Single swaps in an antibody against acyl carrier protein

The target was acyl carrier protein from Acidimicrobiales, and the sequence shown may be one domain of it.

Target sequence: MSDDTFAWVRAQLAGVLGLPEDDIARGSRLADDLDADSIDLIEVVNKAEVAFGIEIPEDDLYDIESVDEFVQLVDARRTDA

Starting antibody, heavy chain (H:) and light chain (L:), each numbered sequentially: VH: QVQLVQSEAEVKKPGSSVKVSCKASGGDFNKRKISWVRQAPGQGLEWMGGIRMRSGMTNYAQKFQGRVTITADKSTSTAYMELSSLRSEDTAVYYCARLPTFLDPGSRGDDDYWGQGTLVTVSS VL: DIQMTQSPSSLSASVGDRVTITCRASQSVIFLLNWYQQKPGKAPKLLIYAARNLDSGVPSRFSGSGSGTDFTLTISSLQPEDFATYYCQQSARRPITFGQGTKVEIK

Backbone model:
Amino acid sequence: MSDDTFAWVRAQLAGVLGLPEDDIARGSRLADDLDADSIDLIEVVNKAEVAFGIEIPEDDLYDIESVDEFVQLVDARRTDA
Amino acid sequence: QVQLVQSEAEVKKPGSSVKVSCKASGGDFNKRKISWVRQAPGQGLEWMGGIRMRSGMTNYAQKFQGRVTITADKSTSTAYMELSSLRSEDTAVYYCARLPTFLDPGSRGDDDYWGQGTLVTVSS
Amino acid sequence: DIQMTQSPSSLSASVGDRVTITCRASQSVIFLLNWYQQKPGKAPKLLIYAARNLDSGVPSRFSGSGSGTDFTLTISSLQPEDFATYYCQQSARRPITFGQGTKVEIK
């Protein structure tokens, strides 16, 4: 589940950001390392909600800084679904 | 300290094009996004589009799709906005700006995240 | 597109007054809302990002609150330098959209 979630998130971030997937690691910081902003993150959140049939609470996004933190959030919602 | 300096005001005829420059100095320009926002006289702010300086990827508001082209030259830390087929209603101040988010917070102290603006006047 | 509606469109107040400006989004923007101050002939200046975070160097009399669709900018004790037009702006979806502005005039 968590490795599957990371692979999916990496692919979506690569598409949204215009980056090669290989540039995206679990430890990558969304803003500082990947040049992502809140619109980019929300776009991936919306895709995840549709793709996995989940709801990601907006308050859980406030402190997300890294790819791994975001993957953990998505994975937690997928596990509960 | 990042500063955004724009090209000088221009007077244009209907049907022509304008290209406004936005040069960044200081900071890590290559890790930033640049938006273009315009303001017609006495009116509010309207986002036109933006560019990721790292990848060159652009996004445009639907209203301007087909008329606006945003580009960047990383070697000179300069973004450009070109608006074609100008009409009188395109008379506005055009700003380049970095619009903050929680992932990319605002200025650090007195840094300017907006250019000074470029007045483009379209008149026959 | 997400429409941002500010209220009031203008107001007059005295130095020392508490001023409240509201911003409503046509759909949820979560907490992804910024507030700007603009004085005549100048570019907008960031005041608040992500609904409630004061930008560096902004006086503490400014504050922001809200989430989802309803947001508030408050000036706790209005100063002469605070007469300006104030804009909210959402960063949740493209196209990025601004409120129509609220003009604050000093009596």
């Amino acid at each position: 589940m968590s490795d599957d979630t990371f692979a999916w998130v990496r692919a979506q971030l690569a598409g949204v950001l215009g980056l090669p997937e290989d540039d995206i690691a679990r430890g990558s910081r969304l803003a500082d390392d990947l040049d992502a902003d809140s619109i980019d993150l929300i776009e991936v959140v919306n895709k995840a909600e549709v793709a996995f049939g989940i709801e990601i609470p907006e308050d859980d996004l406030y402190d997300i800084e890294s790819v791994d933190e975001f993957v953990q959030l998505v994975d937690a919602r997928r596990t509960d679904a | 300290q990042v500063q955004l300096v724009q090209s000088e005001a221009e007077v244009k005829k209907p049907g022509s094009s304008v290209k406004v420059s936005c040069k960044a100095s200081g900071g890590d320009f290559n890790k930033r996004k640049i938006s273009w926002v315009r303001q017609a006289p006495g009116q509010g702010l309207e986002w036109m589009g933006g560019i990721r300086m790292r990848s060159g990827m652009t996004n445009y508001a639907q209203k301007f799709q087909g008329r606006v082209t945003i580009t960047a030259d990383k070697s000179t830390s300069t973004a450009y906005m070109e608006l074609s087929s100008l009409r009188s209603e395109d008379t506005a101040v055009y700003y380049c700006a970095r619009l903050p988010t929680f992932l990319d917070p605002g200025s650090r102290g007195d840094d300017d995240y907006w250019g000074q603006g470029t007045l483009v006047t379209v008149s026959s | 597109d997400i429409q941002m509606t500010q209220s009031p469109s203008s107001l007059s107040a005295s130095v020392g007054d508490r001023v409240t400006i509201t911003c409503r989004a046509s759909q949820s923007v979560i907490f992804l809302l910024n507030w700007y101050q603009q004085k005549p002939g100048k570019a907008p200046k960031l005041l608040i990002y992500a609904a409630r975070n004061l930008d560096s160097g902004v006086p503490s009399r400014f504050s922001g609150s809200g989430s989802g669709t309803d947001f508030t900018l408050t000036i706790s004790s209005l100063q002469p330098e605070d007469f300006a037009t104030y804009y909210c702006q959402q960063s949740a979806r493209r196209p990025i959209t601004f409120g129509q502005g609220t003009k604050v005039e000093i009596k």

Both the structures and the binding outcomes below were computed, not measured, so every effect on binding should be read as a prediction.

The first variant carried the swap H:S107A in CDR-H3, and it was predicted to bind about as strongly as the starting design, which was the best design so far. H:Ser107 had no steady contact with the target, and neither did the alanine that replaced it. Removing a small hydroxyl group that touches nothing would be expected to cost little. The starting design stayed in place.

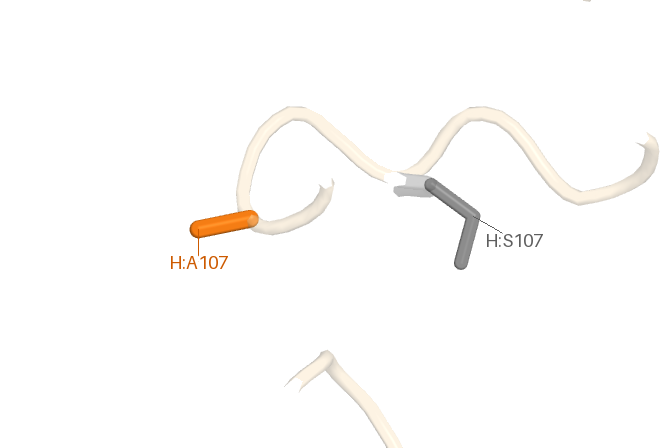
H:S107A, with the old side chain in gray and the new one in orange; target residues would be blue, but none lies close enough to be drawn. Throughout, dashed lines are the polar contacts of just the one model drawn; the text follows the consensus of the predictions, so the two can differ.

The second variant made the swap L:R94Y in CDR-L3. Relative to the best design so far, it seemed to favor complex formation with the target, a plain predicted gain. L:Arg94 had rested against the target's Ile39 and formed salt bridges with Asp40 and Glu43. L:Tyr94 kept the Ile39 contact and gave up both salt bridges. The contacts alone would not have suggested a gain; perhaps an aromatic ring suits the nonpolar Ile39 better than a charged chain does. L:R94Y was carried forward.

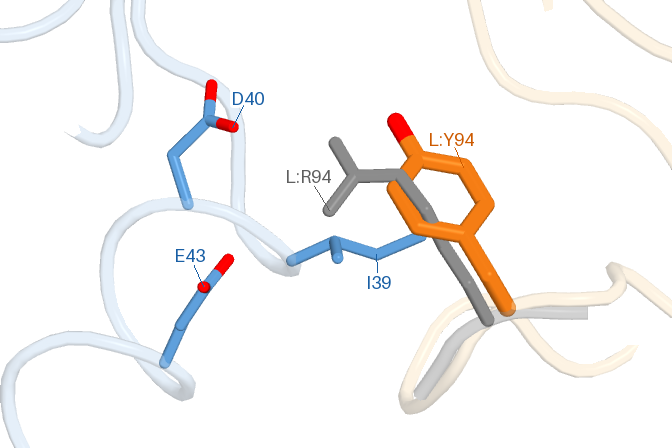
L:R94Y beside the target's Ile39, Asp40 and Glu43.

With the swap L:L32I in CDR-L1, the binder's engagement with the target was likely to be preserved at about the same predicted level. L:Leu32 had touched the target's Ser38 and Ile42, while L:Ile32 kept only Ser38. The two side chains are equally greasy and similar in size, which may be why losing one contact mattered so little. The best design so far did not change.

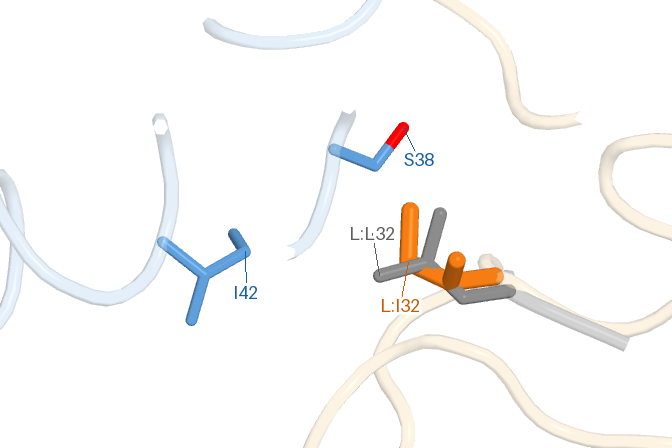
L:L32I near the target's Ser38 and Ile42.

The variant with H:L103W, in CDR-H3, was predicted to bind about as strongly as the best design so far. H:Leu103 had sat against the target's Asp37, Ser38 and Leu41. The larger H:Trp103 kept all three, added Leu30 and Ala36, and formed a hydrogen bond to the backbone of Ile64. Elsewhere, H:Ser55 gained a hydrogen bond to the backbone of Leu17, while H:Phe102 lost its contact with Leu41. The contacts do not explain why so much added surface brought no predicted gain. Leucine was kept.

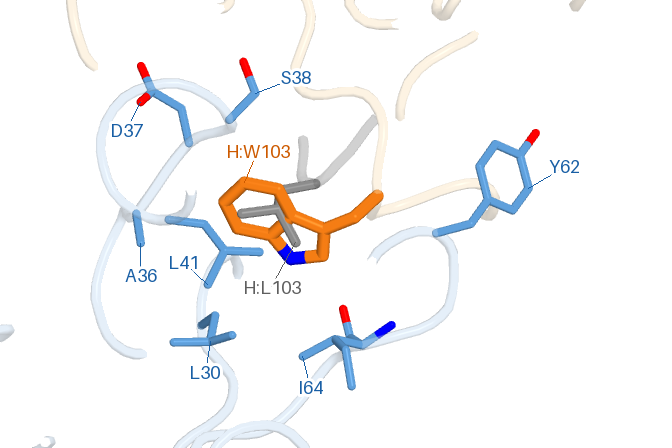
H:L103W among target residues including Leu30, Ala36, Asp37, Ser38, Leu41 and Ile64.

Next came H:S55K in CDR-H2. Relative to the best design so far, it seemed to disfavor complex formation, a plain predicted loss. H:Ser55 had lain only lightly against the target's Leu17 and Gly18, and H:Lys55 made equally light contact with Gly18 and Leu19. Those neighbors offer a positive charge no acidic partner, which may be why lysine did not help even on a target rich in acidic residues. H:Leu103 gained contacts with Leu30 and Ala36, but H:Thr101 lost Asp37. The serine stayed.

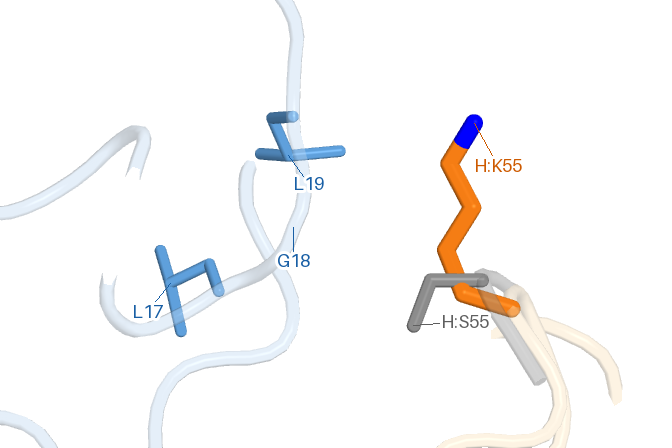
H:S55K beside the target's Leu17, Gly18 and Leu19.

When the binder took on L:F31R, in CDR-L1, its predicted engagement with the target was likely to be greatly enhanced. L:Phe31 had rested on the target's Tyr62. L:Arg31 still did, and its backbone also formed a hydrogen bond to Tyr62. On the heavy chain, H:Lys31 gained a salt bridge with Asp35, H:Ser55 gained contact with Gly18, and H:Met57 gained contact with Val16; H:Thr101 lost Asp37, and H:Phe102 and H:Leu103 lost Leu41. A positive charge may simply suit this acidic target better than a neutral ring. The best design so far now carried L:R94Y and L:F31R.

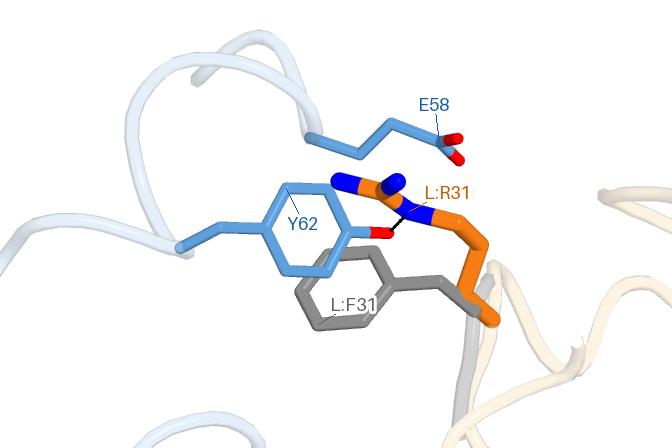
L:F31R with the target's Glu58 and Tyr62.

The variant with H:D104N, in CDR-H3, was predicted to bind less strongly than the best design so far. H:Asp104 had sat near the target's Asp37, a residue of the same charge, so a neutral side chain might have been expected to help. Instead, H:Asn104 made only slight contact with Tyr62 and Glu65. H:Lys31 lost its salt bridge and its packing with Asp35, and H:Thr101 lost a hydrogen bond to the backbone of Ser38 while regaining contact with Asp37. Those losses may outweigh the relief of repulsion. The aspartate was retained.

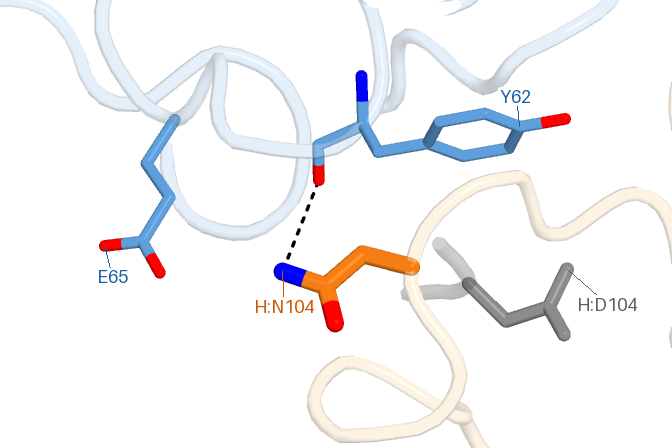
H:D104N near the target's Tyr62 and Glu65, with the old binder laid onto the new pose.

The swap L:A92V was in CDR-L3. Relative to the best design so far, it seemed to leave complex formation with the target about unaffected in prediction. L:Ala92 had grazed the target's Ile39 and Ile42, and L:Val92 did the same. Valine is only slightly larger than alanine, and here the extra bulk brought no new contact. The alanine remained.

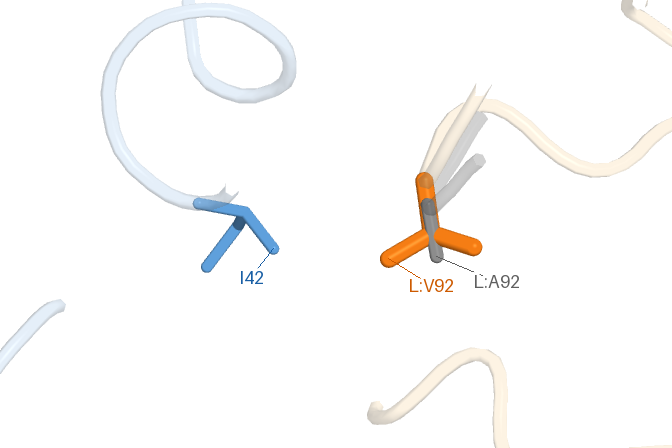
L:A92V next to the target's Ile42.

With H:L103I, the binder's predicted engagement with the target was likely to be severely impaired. In the best design so far, H:Leu103 touched the target's Leu30, Ala31, Asp37 and Ser38, and its backbone made two hydrogen bonds with Ser38. H:Ile103 gained Leu41 but lost Leu30 and the hydrogen bond that had joined the two backbones. H:Lys31 also lost its salt bridge and packing with Asp35, and H:Arg54 its salt bridge with Asp35. Leucine and isoleucine are equally greasy, so side-chain shape probably matters here. Leucine stayed.

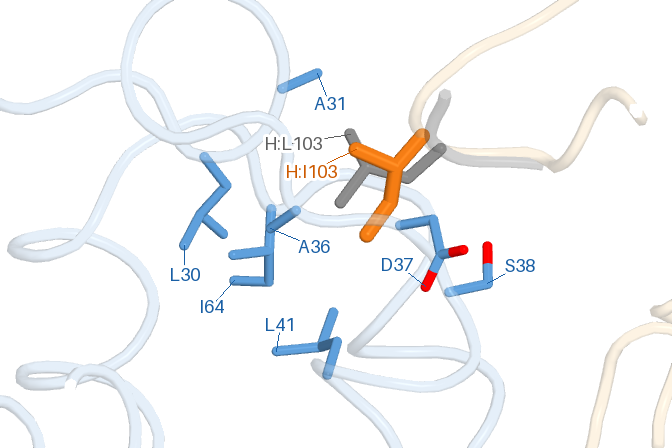
H:L103I among target residues including Leu30, Ala31, Asp37, Ser38 and Leu41.

The variant with L:S91Y, in CDR-L3, was predicted to bind less strongly than the best design so far. L:Ser91 had only skimmed the target's Ile39, whereas L:Tyr91 settled fully against it. H:Phe102 also gained Leu41 and Leu61, and H:Leu103 gained Leu41. Against this, H:Lys31 lost its salt bridge with Asp35, H:Arg54 lost its packing on Asp35, and H:Leu103 lost Leu30. The bulk of tyrosine may have shifted the heavy chain away from better contacts. The serine was kept.

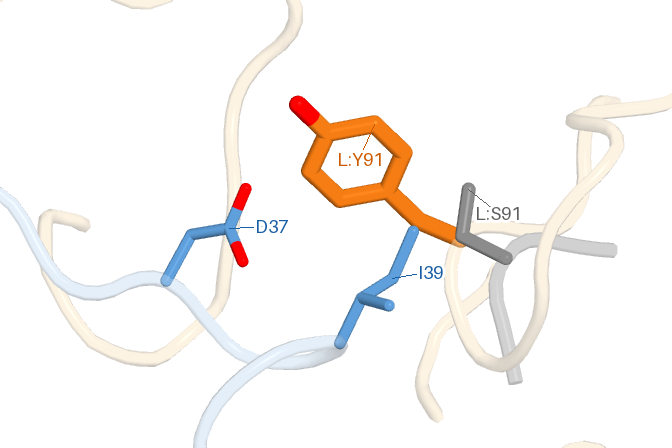
L:S91Y with the target's Asp37 and Ile39.

In CDR-H2, the swap H:R52N followed. Relative to the best design so far, it seemed to disfavor complex formation with the target, a plain predicted loss. H:Arg52 had lain along the target's Leu17 and formed a salt bridge with Asp40. The shorter, neutral H:Asn52 only brushed Leu17 and Asp35. Also lost were the salt bridge from H:Lys31 to Asp35, the backbone-to-backbone hydrogen bond between H:Leu103 and Ser38, and the contact of H:Pro105 with Asp35. Asparagine is probably too short to replace the arginine's reach. The arginine stayed.

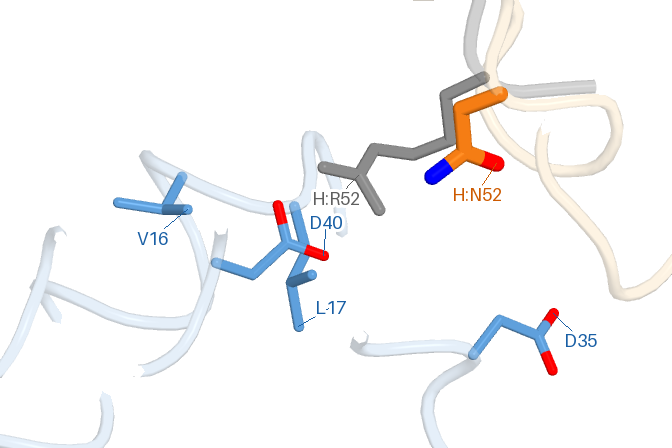
H:R52N near the target's Val16, Leu17, Asp35 and Asp40.

When the binder took on H:K33S, in CDR-H1, its predicted engagement with the target was likely to be severely impaired. H:Lys33 had packed against the target's Asp37 and formed salt bridges with both Asp37 and Asp40. H:Ser33 instead made hydrogen bonds to Asp35, one of them from its backbone. H:Leu103 gained Leu41 and L:Leu32 gained Ile42, but H:Lys31 and H:Arg54 lost their salt bridges with Asp35. A neutral serine cannot replace a positive charge between two aspartates, which probably accounts for much of the loss. The best design so far kept its lysine.

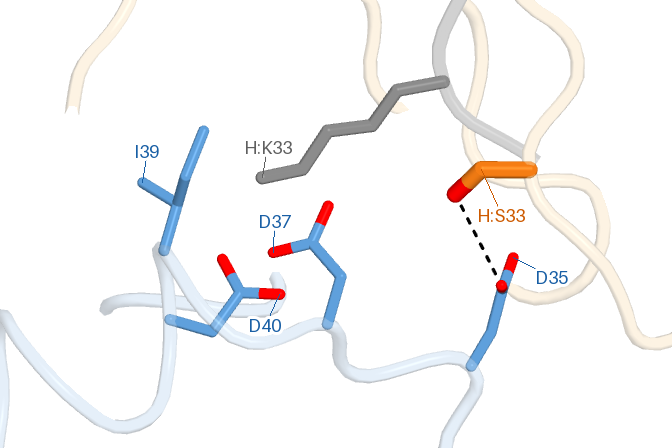
H:K33S beside the target's Asp35, Asp37, Ile39 and Asp40.

A second swap at the CDR-H2 arginine was H:R52K, and this variant was predicted to bind far less strongly than the best design so far. H:Lys52 kept the salt bridge with the target's Asp40 and added a hydrogen bond to the backbone of Asp35, but it lost contact with Leu17. H:Lys31 lost its hydrogen bond to the backbone of Asp32 as well as its salt bridge and packing with Asp35. Positive charge therefore seems insufficient at this position; the arginine's contact with Leu17 may matter too. The arginine remained.

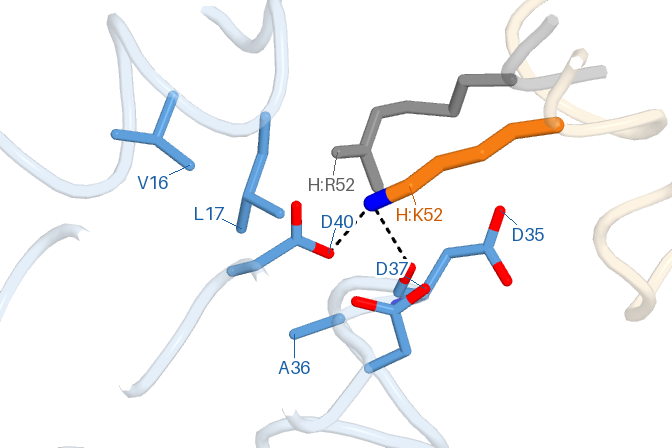
H:R52K near target residues including Leu17, Asp35, Asp37 and Asp40.

The swap L:I96Y was in CDR-L3. Relative to the best design so far, it seemed to disfavor complex formation strongly, a large predicted loss. L:Ile96 had touched the target's Ile39 only lightly, while L:Tyr96 formed a hydrogen bond to Asp37. H:Phe102 gained Leu41 and Leu61, and the backbone of H:Lys33 gained a hydrogen bond to Asp35. Yet H:Lys31 lost its contacts with both Asp32 and Asp35. The larger ring may have displaced the heavy chain. Isoleucine was kept.

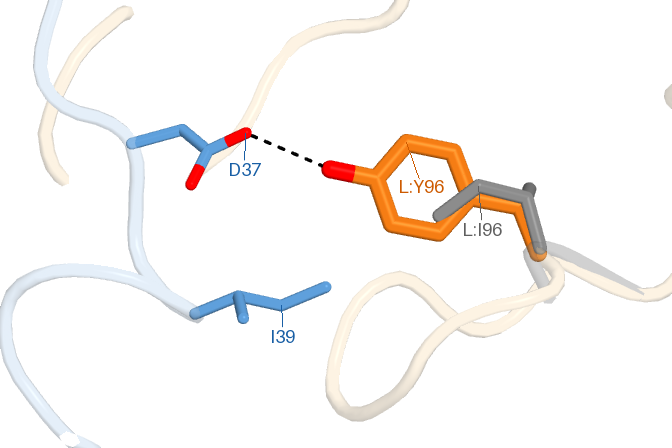
L:I96Y with the target's Asp37 and Ile39, the old binder laid onto the new pose.

With H:G106R, in CDR-H3, the binder's predicted engagement with the target was likely to be severely impaired. Neither H:Gly106 nor H:Arg106 had a steady contact with the target, so the changes lay elsewhere. H:Lys31 lost its salt bridge with Asp35, H:Lys33 its packing on Asp37, and H:Leu103 its contact with Leu30, while H:Thr101 gained Asp37 and H:Leu103 gained Leu41. Replacing the smallest residue with a long one may have disturbed the loop. The glycine stayed.

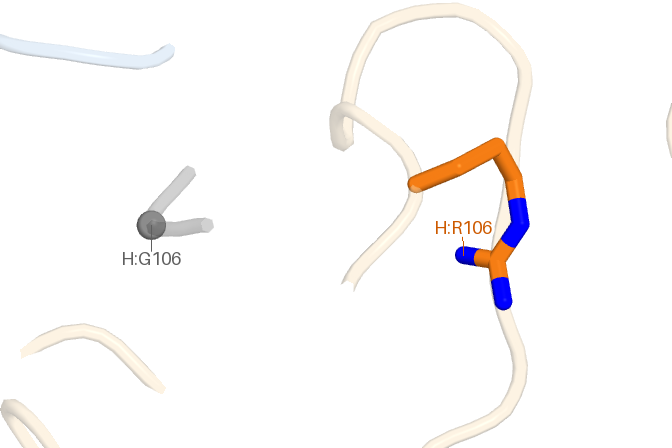
H:G106R with the old binder laid onto the new pose; no target residue lies close enough to be drawn.

The variant with L:S91N, a second swap at that light-chain position, was predicted to bind about as strongly as the best design so far. L:Asn91, like L:Ser91, only skimmed the target's Ile39, and the one change elsewhere was a new contact between H:Leu103 and Leu41. Asparagine is polar and much smaller than tyrosine, which may be why it was tolerated. The serine was retained.

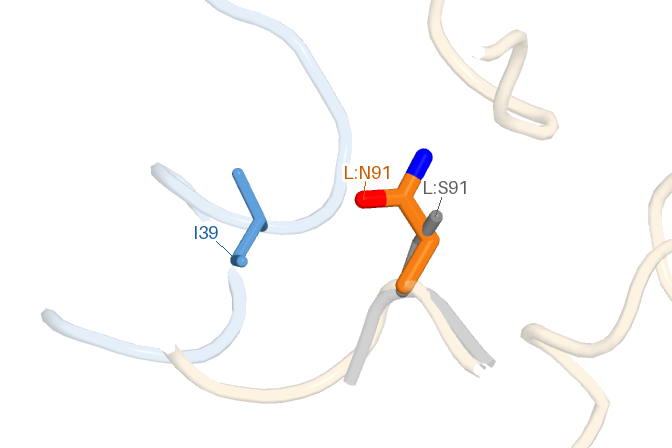
L:S91N beside the target's Ile39.

Position 103 of the heavy chain came up again with H:L103M. Relative to the best design so far, it seemed to disfavor complex formation with the target, a plain predicted loss. H:Met103 held on to Leu30 and Asp37 and gained Leu41, but lost its packing on Ala31 and Ser38 and the backbone-to-backbone hydrogen bond with Ser38. H:Lys31 lost its salt bridge with Asp35, and H:Thr101 its hydrogen bond to the backbone of Ser38. Methionine is greasy too, so hydrophobicity alone probably does not satisfy this site. Leucine stayed.

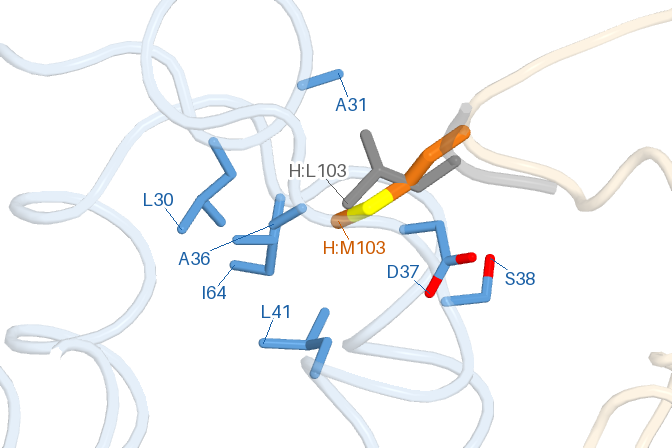
H:L103M among target residues including Leu30, Ala31, Asp37, Ser38 and Leu41.

When the binder took on H:L103F, its predicted engagement with the target was likely to be severely impaired. H:Phe103 touched Leu30, Ala31, Ala36, Asp37 and Leu41, but lost its packing on Ser38 and both backbone hydrogen bonds with it. H:Lys31 lost its salt bridge and packing with Asp35, and H:Arg54 its packing there. The bulky ring may fit poorly where leucine allowed the loop to approach Ser38. Leucine was kept.

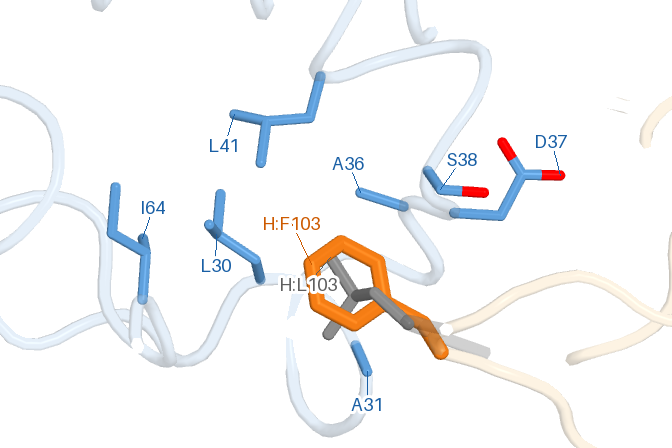
H:L103F among target residues including Leu30, Ala36, Asp37, Ser38 and Leu41.

The overall best was therefore the starting antibody with two light-chain swaps, L:R94Y and L:F31R, and it was predicted to bind far more strongly than the start.

Final design: VH: QVQLVQSEAEVKKPGSSVKVSCKASGGDFNKRKISWVRQAPGQGLEWMGGIRMRSGMTNYAQKFQGRVTITADKSTSTAYMELSSLRSEDTAVYYCARLPTFLDPGSRGDDDYWGQGTLVTVSS VL: DIQMTQSPSSLSASVGDRVTITCRASQSVIRLLNWYQQKPGKAPKLLIYAARNLDSGVPSRFSGSGSGTDFTLTISSLQPEDFATYYCQQSARYPITFGQGTKVEIK

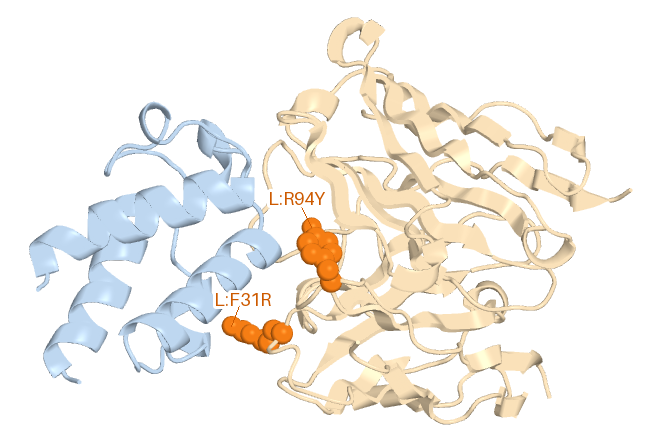
The whole final complex, with the target in pale blue, the binder in pale orange and the side chains that differ from the start as orange spheres.

What this target appears to want, on these predictions, is positive charge placed precisely on its acidic surface. H:33 favored lysine, which reaches Asp37 and Asp40. H:52 favored arginine, which pairs with Asp40 and also covers Leu17; neither lysine nor asparagine replaced it. H:Lys31 was never varied, but its salt bridge with Asp35 vanished in every variant that fell behind once L:F31R was in place. That is a pattern, not proof of cause. Charge did not help everywhere: lysine at H:55 was unfavorable, and tyrosine was favored over arginine at L:94, beside Ile39. At L:31, arginine was favored over phenylalanine against Tyr62.

The predictions also favor leucine at H:103, next to Ser38. Isoleucine, methionine and phenylalanine all fell behind, although tryptophan had matched leucine before L:F31R was present. They advise against tyrosine at L:91 or L:96, arginine at H:106 and asparagine at H:104, even where a swap adds a contact of its own. H:S107A, L:L32I, L:A92V and L:S91N made little predicted difference, so those positions look more forgiving, at least toward these modest changes.